An arginine on a helix near the start of the target chain marks this site, offering hydrogen bonds on the same surface as a cluster of acidic side chains and several hydrophobic ones. The target is GTP-dependent dephospho-CoA kinase from a Candidatus Bathyarchaeota archaeon, and the binder is a 113-residue nanobody. All structures and changes in binding described here are computed, with nothing measured at the bench.

Target sequence: MKIRRLTPTSRKKLQKPWGILIRGSPEQILEEFRKMVKEEKPSKIISVGDKVSQFLAAHGFPVHMFIVDGKVMRKPVVLSALSADEVLRVENPAGVITEQAFNTVMRAASRNRRIKIFVEGEEDLLAVPAALGAPEGAFLVYGQPGEGMVVVKVTAELKRLAREIYEEMEEVSKS

Starting binder: DVQLVESGGGLVQPGGSLRLSCAASESNYLNSRMAWYRQGPGEQRELVAVIKVLGGTDYADSVKGRFTISRDNAKNMVYLLMSNLRPEDTAVYYCNRYGDAPWGQGTQVTVSS

A model of the two together, with the target as the first chain:
């Protein structure tokens, strides 16, 4: 299985701000996010992470794709409340993006179905293929309610950054 | 074997503050989620704080609002800022990748009045 691993260069690019950080109580974050959705009218909402996914779903936002690993603070969480038309499963070890996970997420992000991607491993870096596959004008959301939630508007510039990050990552054969 | 060295522990009075540091020997170690754990006298190891690759954080309920995890990828460092310390925070604190089992030696934090 082909994988790509972060290098110092790609990791540095990944640490740049991708979007707007919303801070505050869960109630304040909810209010600000509702305002952004009303004003920007995103074509899709994609969430990366279990807590943010549950937060958006619980407050009635129409999330088109959840990317989750089923655990919060190493404890299992019940994901059945995250409604989706289709559930896809990928393997993505920490610190890498597998070719299978990349292709699955990228293809899923462009579809007109509600999809839950269950990740065996860590889902964080799958924000990269999600940004590449999502239509311009979509929102990509990650982080944690109450600790800081990042809202990223998918633009041509974001897609160029996401591609640069992915291409800079080191390709390694599975051993 | 990636080397992680915890430091910054010590004796502090209730209500005090400490900043713990975790130095990673290899830059690639920080490609993953990083975490702080603790183990008090006679207790099981507890996951205290997590910081994700993209900067998102999460905390155990017992420390939420009092502890802050952070990372400096350029320096290969992870930090835990602890404030408003309580006697029940007394423990050996360990840094590791999220989900990894092996511990380093840790750094002792003792909160005593």
């Amino acid at each position: 299985m082909k994988i790509r691993r972060l290098t110092p260069t790609s990791r540095k690019k990944l640490q740049k701000p991708w979007g707007i950080l919303i801070r505050g109580s869960p109630e304040q974050i909810l209010e600000e996010f509702r305002k952004m959705v009303k004003e920007e009218k995103p074509s899709k909402i994609i969430s990366v992470g279990d807590k943010v996914s549950q937060f958006l779903a619980a407050h009635g936002f129409p999330v088109h794709m959840f990317i989750v690993d089923g655990k919060v603070m190493r404890k299992p969480v019940v994901l059945s409340a995250l409604s989706a038309d289709e559930v896809l499963r990928v393997e993505n070890p920490a610190g890498v993006i597998t070719e299978q996970a990349f292709n699955t997420v990228m293809r899923a992000a462009s579809r007109n179905r509600r999809i839950k991607i269950f990740v065996e491993g860590e889902e964080d870096l799958l924000a990269v293929p999600a940004a590449l596959g999502a239509p311009e004008g979509a929102f990509l959301v990650y982080g944690q309610p109450g600790e800081g939630m990042v809202v990223v508007k998918v633009t041509a510039e974001l897609k160029r950054l996401a591609r640069e990050i992915y291409e800079e990552m080191e390709e390694v054969s599975k051993s | 074997d990636v080397q992680l060295v915890e430091s910054g522990g010590g004796l502090v009075q209730p209500g005090g503050s400490l900043r713990l540091s975790c130095a990673a020997s290899e830059s690639n170690y920080l490609n993953s989620r990083m975490a702080w754990y603790r183990q008090g006298p006679g207790e099981q190891r507890e996951l205290v704080a997590v910081i994700k690759v993209l900067g998102g954080t999460d905390y155990a309920d017992s420390v939420k609002g009092r502890f802050t995890i952070s990372r400096d990828n350029a320096k290969n460092m992870v930090y835990l800022l602890m404030s408003n310390l309580r006697p029940e925070d007394t423990a050996v604190y360990y840094c590791n990748r999220y989900g990894d089992a092996p511990w380093g030696q840790g750094t002792q934090v003792t909160v005593s009045s």

Numbering runs sequentially along each chain, with no antibody scheme. In the starting model that arginine, Arg11, hydrogen-bonds to Ser27 and Asn31 of the binder's CDR1, while binder Arg33 forms salt bridges with target Asp69, Glu123 and Asp124. In CDR2, Leu54 rests against target Leu14 and Tyr142, and Asp58 pairs with target Lys51.

My guess from the prediction is that N31Y, in CDR1, weakens binding relative to the starting design. Asn31 hydrogen-bonds to target Arg11 and the backbone of Leu6, whereas the tyrosine variant cannot be placed reliably on the target. A bulky ring probably cannot reproduce the bonds of the small amide. The starting sequence remains the working design.

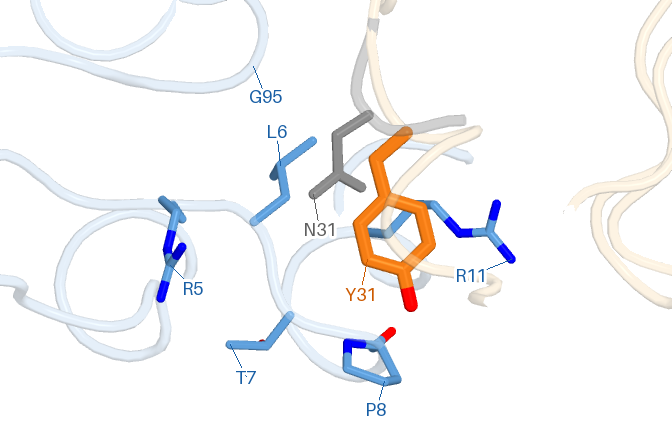
N31Y is shown near target Leu6, Pro8 and Arg11, with the old side chain gray, the new one orange and target residues blue. Here and below, any dashes link polar atoms that lie close in one sampled model; the description keeps to bonds found in a majority of the models.

The next variant carries S32G, also in CDR1, and the computed verdict is stabilizing for binding. Serine and glycine alike only graze target Ala94, Gly95 and Glu122, so the changes lie elsewhere. The backbones of framework Arg71 and Asn73 gain hydrogen bonds to target Gln15, and Asn73 also bonds to the Arg11 backbone, while binder Val53 loses its backbone bond to target Asp124. Glycine may let the loop settle differently. S32G enters the working design.

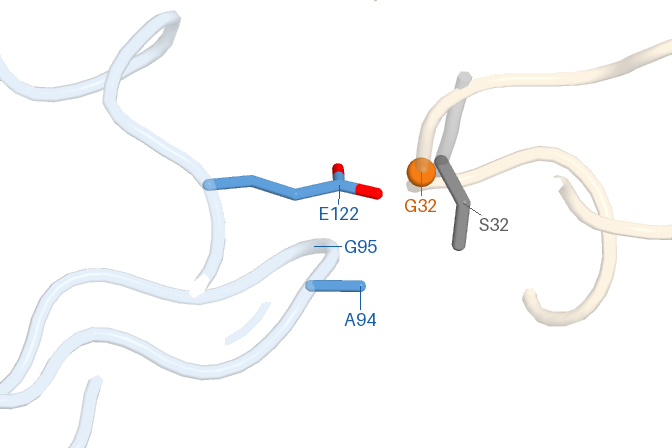
S32G is shown beside target Ala94, Gly95 and Glu122.

L54F yields a binder that, compared with the working design, is predicted to grip the target far less firmly. Leu54 in CDR2 nestles against target Leu14 and Tyr142, and with phenylalanine no dependable complex emerges. Both side chains are hydrophobic, so the likely trouble is the size and flat shape of the ring. Leucine stays.

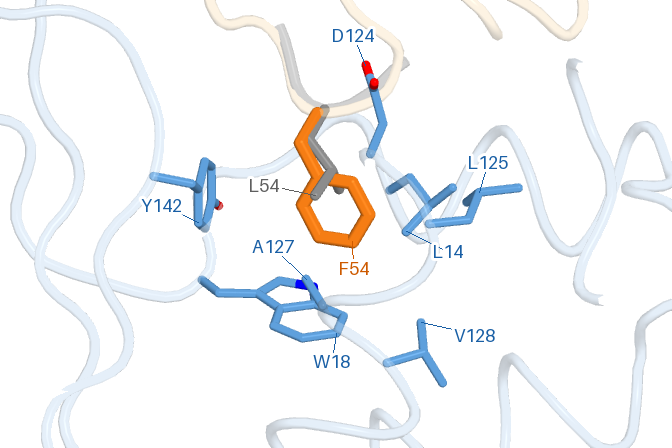
L54F is shown among target Leu14, Trp18, Leu125 and Tyr142.

With S27G+R33M in place in CDR1, the binder is expected to bind much worse. The Ser27 backbone bonds to target Arg11, and Arg33 bridges to the acidic cluster, but the variant has no trustworthy placement. Methionine leaves those carboxylates without their positive partner, a plausible cause that cannot be separated from the effect of Gly27. Neither mutation is kept.

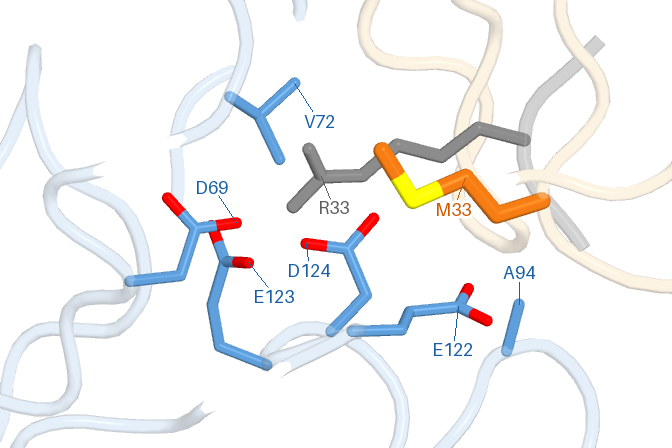
R33M is shown with target Asp69, Glu122, Glu123 and Asp124.

V53Y in the binder's CDR2 greatly weakens modelled binding to the target. Valine lies against target Asp124 and Leu125, and with tyrosine the binding mode becomes uncertain. A spot that suits a short, branched side chain may have no room for a phenol ring, and the working design keeps Val53.

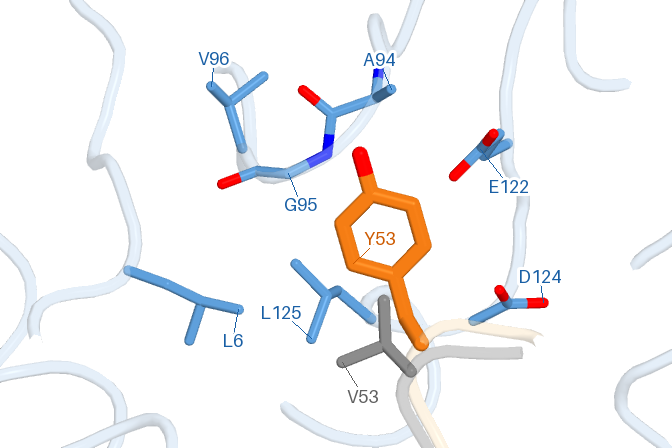
V53Y, laid onto the earlier design's pose, is shown near target Leu6, Gly95, Asp124 and Leu125.

My reading of the prediction is that N31M+L54Y+D58V weakens binding severely. Methionine removes the amide that bonds to target Leu6 and Arg11, tyrosine enlarges the side chain facing Leu14 and Tyr142, and valine removes the charge paired with Lys51. Any of these could be responsible, and there is no reliable structure to tell them apart. The set is dropped.

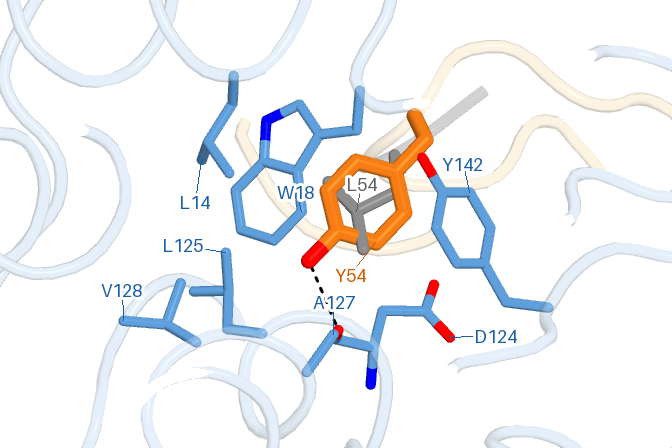
L54Y is shown among target Leu14, Trp18, Leu125 and Tyr142.

For N28Y+Y59H, the computed verdict is roughly neutral for binding. Binder position 28 stays at the fringe, brushing target Arg11 with either side chain. In CDR2, His59 keeps the tyrosine's contact with target Glu147 and adds a hydrogen bond, but binder Asp58 now sits close to that same negative charge. The bond and the repulsion may offset each other. The working design is unchanged.

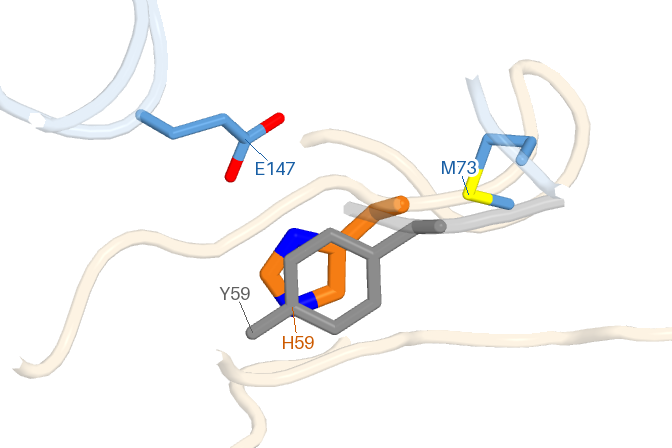
Y59H is shown beside target Met73 and Glu147.

T57S yields a binder predicted to grip the target about as firmly as the working design. Thr57 in CDR2 makes a backbone hydrogen bond to target Gln144, whereas serine only skims Gln144 and Glu147. Neither that bond nor the threonine methyl group appears to contribute much. The mutation is not adopted here.

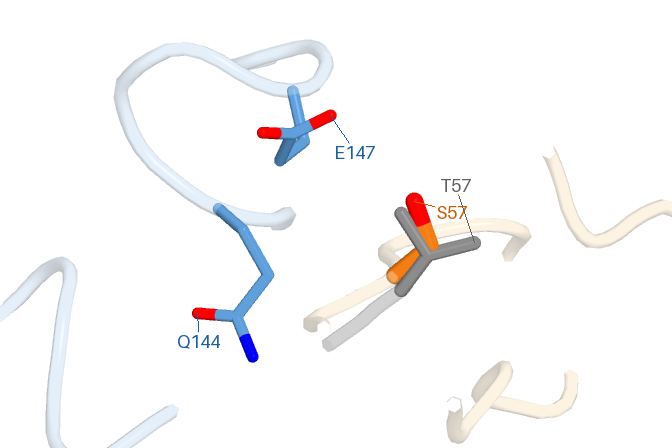
T57S is shown beside target Gln144 and Glu147.

With N31R+R33H in place, the binder is expected to bind far worse. The variant finds no convincing position on the target. Arg31 would put a positive charge where asparagine bonds to target Arg11, and His33 is shorter than arginine and mostly uncharged, a poor match for the acidic cluster. Both are plausible liabilities, and neither is carried forward.

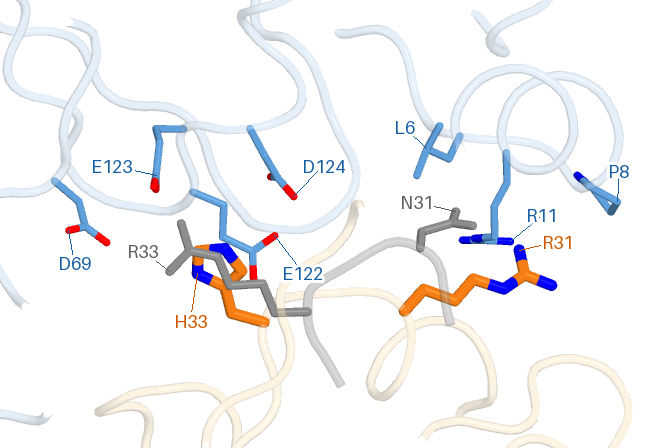
N31R+R33H is shown with target Leu6, Arg11, Asp69, Glu123 and Asp124.

N31Y, now in the binder carrying Gly32, again weakens predicted binding. This time the complex can be read: the ring lies along target Leu6, Thr7, Pro8 and Arg11 but makes none of the asparagine's hydrogen bonds. Binder Ser27 loses its bond to Arg11, Arg33 its salt bridge to Asp124, and Arg71 its bond to Gln15. New bonds from the binder's Val53 and Leu54 backbones to Asp124, and from its Asn73 to Arg11, apparently do not compensate. Asn31 stays.

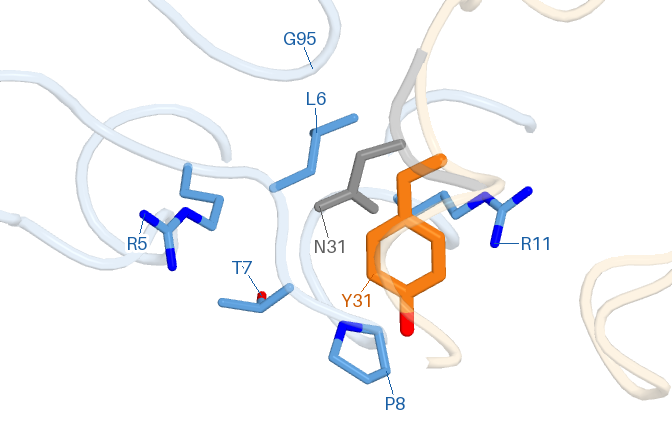
N31Y is shown with target Leu6, Thr7, Pro8 and Arg11.

Going by the model, my guess is that T57L weakens binding sharply. Threonine bonds through its backbone to target Gln144, and the leucine variant gives no credible complex. Since serine gives up that bond at little cost, leucine's bulk or its lack of a hydroxyl is the likelier problem. The mutation is discarded.

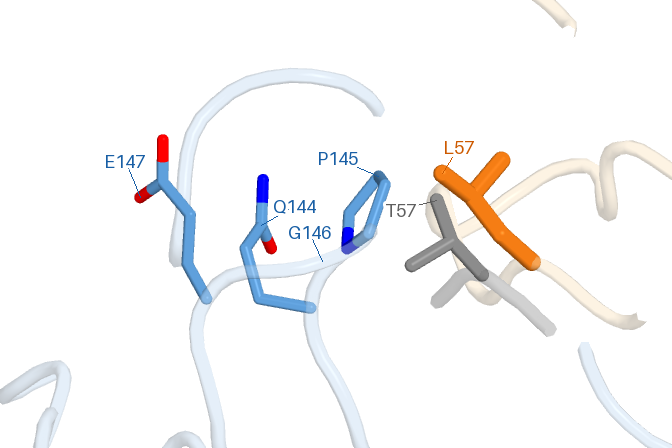
T57L is shown with target Gln144, Pro145, Gly146 and Glu147.

The variant L30M+T57S receives a computed verdict of stabilizing for binding. Met30 in CDR1, like leucine before it, makes only glancing contact with target Arg11, and Ser57 again gives up the bond to target Gln144. Elsewhere, CDR3 Tyr98 gains contact with target Met73, and framework Asn76 loses a hydrogen bond to Arg11. T57S alone is neutral, which points to Met30 or the combination, though the contacts offer no clear reason. Both mutations join the working design.

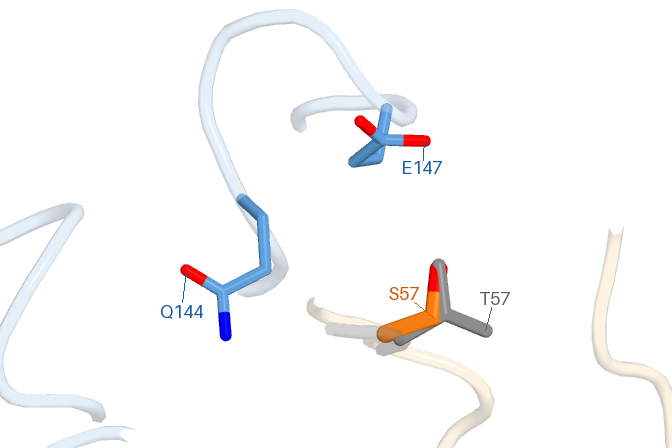
T57S is shown next to target Gln144 and Glu147.

R33H+K52S+D58L yields a binder modelled to hold the target far less firmly than the working design. Each mutation removes a charged partner: Arg33 for the acidic cluster, Lys52 for target Glu123, and Asp58 for target Lys51. No well-defined complex remains. Lost charge complementarity is a reasonable inference, although the share of each mutation is unknown, and all are left out.

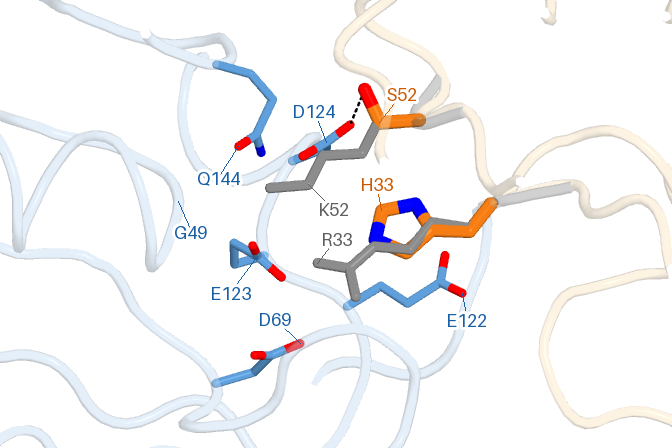
R33H+K52S is shown with target Asp69, Glu122, Glu123 and Asp124.

With G56A+Y59H+D100R in place, the binder is expected to bind the target better. Ala56 settles against target Gly143, which glycine scarcely reaches, and His59 trades packing on Glu147 for a hydrogen bond. In CDR3, Asp100 has no steady contact, while arginine lightly touches target Ala94 and Glu122, and its charge may better suit this acidic region.

Binder Val53 also gains contact with target Leu14, and the Leu54 backbone bonds to Asp124. Against that, binder Arg33 loses its Asp124 salt bridge, Tyr98 leaves Met73, and Asp58 approaches the like charge of Glu147. No single mutation can take the credit, and all three are carried forward.

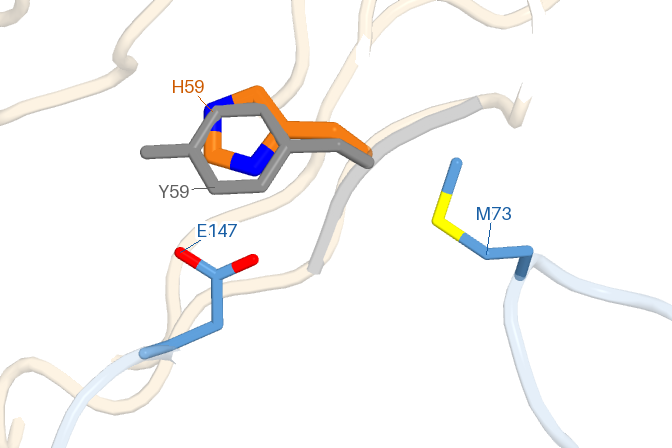
Y59H is shown next to target Met73 and Glu147.

S27T+N31D in the binder's CDR1 weakens predicted binding to the target. Ser27 bonds to target Arg11 through both backbone and side chain, whereas threonine hardly meets it. Asp31 gains a salt bridge with Arg11 and a backbone bond with target Gly95, but loses the bond to the Leu6 backbone, perhaps because a carboxylate cannot donate a hydrogen bond. Binder Leu54 gains contact with Asp124, while Val53, Asn73 and Ala74 each lose an interaction with the target helix. Either mutation could be at fault, and neither is kept.

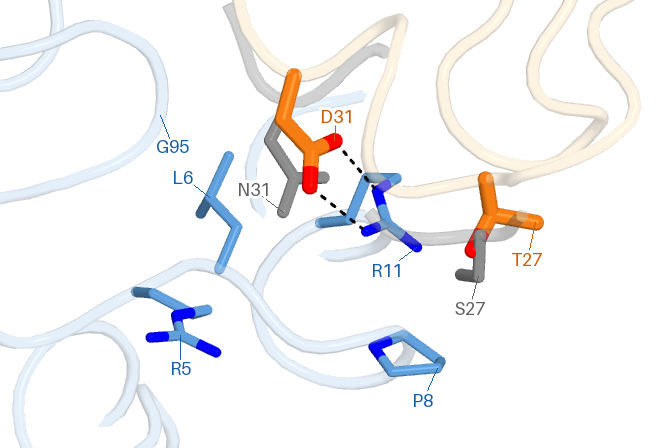
S27T+N31D is shown with target Leu6, Arg11 and Gly95.

The best design overall is L30M+S32G+G56A+T57S+Y59H+D100R. It is predicted to bind far better than the start, with a confidently modelled interface.

Final binder: DVQLVESGGGLVQPGGSLRLSCAASESNYMNGRMAWYRQGPGEQRELVAVIKVLGASDHADSVKGRFTISRDNAKNMVYLLMSNLRPEDTAVYYCNRYGRAPWGQGTQVTVSS

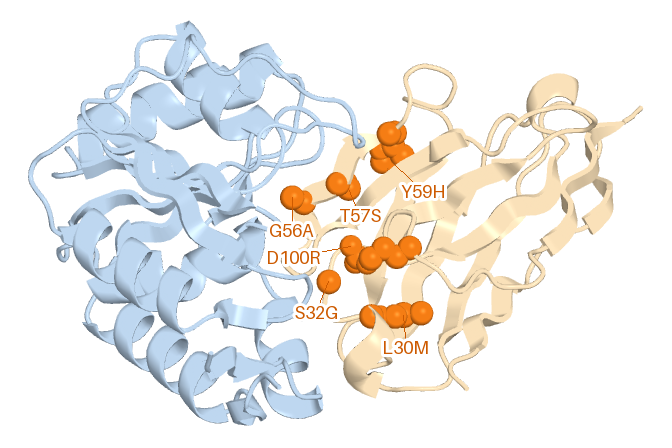
The whole final complex is shown with the target pale blue, the binder pale orange and the side chains that differ from the start as orange spheres.

The predictions favor a binder that meets target Leu6 and Arg11 with small hydrogen-bonding residues, Asn31 and Ser27, and that matches the site's charges: Arg33 and Lys52 toward the acidic cluster, and Asp58 toward Lys51. Of these, only Asn31 is tested alone. Compact aliphatic side chains at binder positions 53 and 54 suit target Leu14, Leu125 and Tyr142. Binder Leu47, Val50 and Tyr98 cover target Met73 and Arg74, and framework Arg71, Asn73 and Ala74 line the Arg11 helix, though none of these is varied.

The predicted gains come from around that core: glycine at 32, Met30 together with Ser57, and Ala56, His59 and Arg100 as a group. The models argue against aromatic rings at binder positions 31, 53 and 54, against leucine in place of a small hydroxyl residue at 57, and against combinations that strip away the interface's charged partners.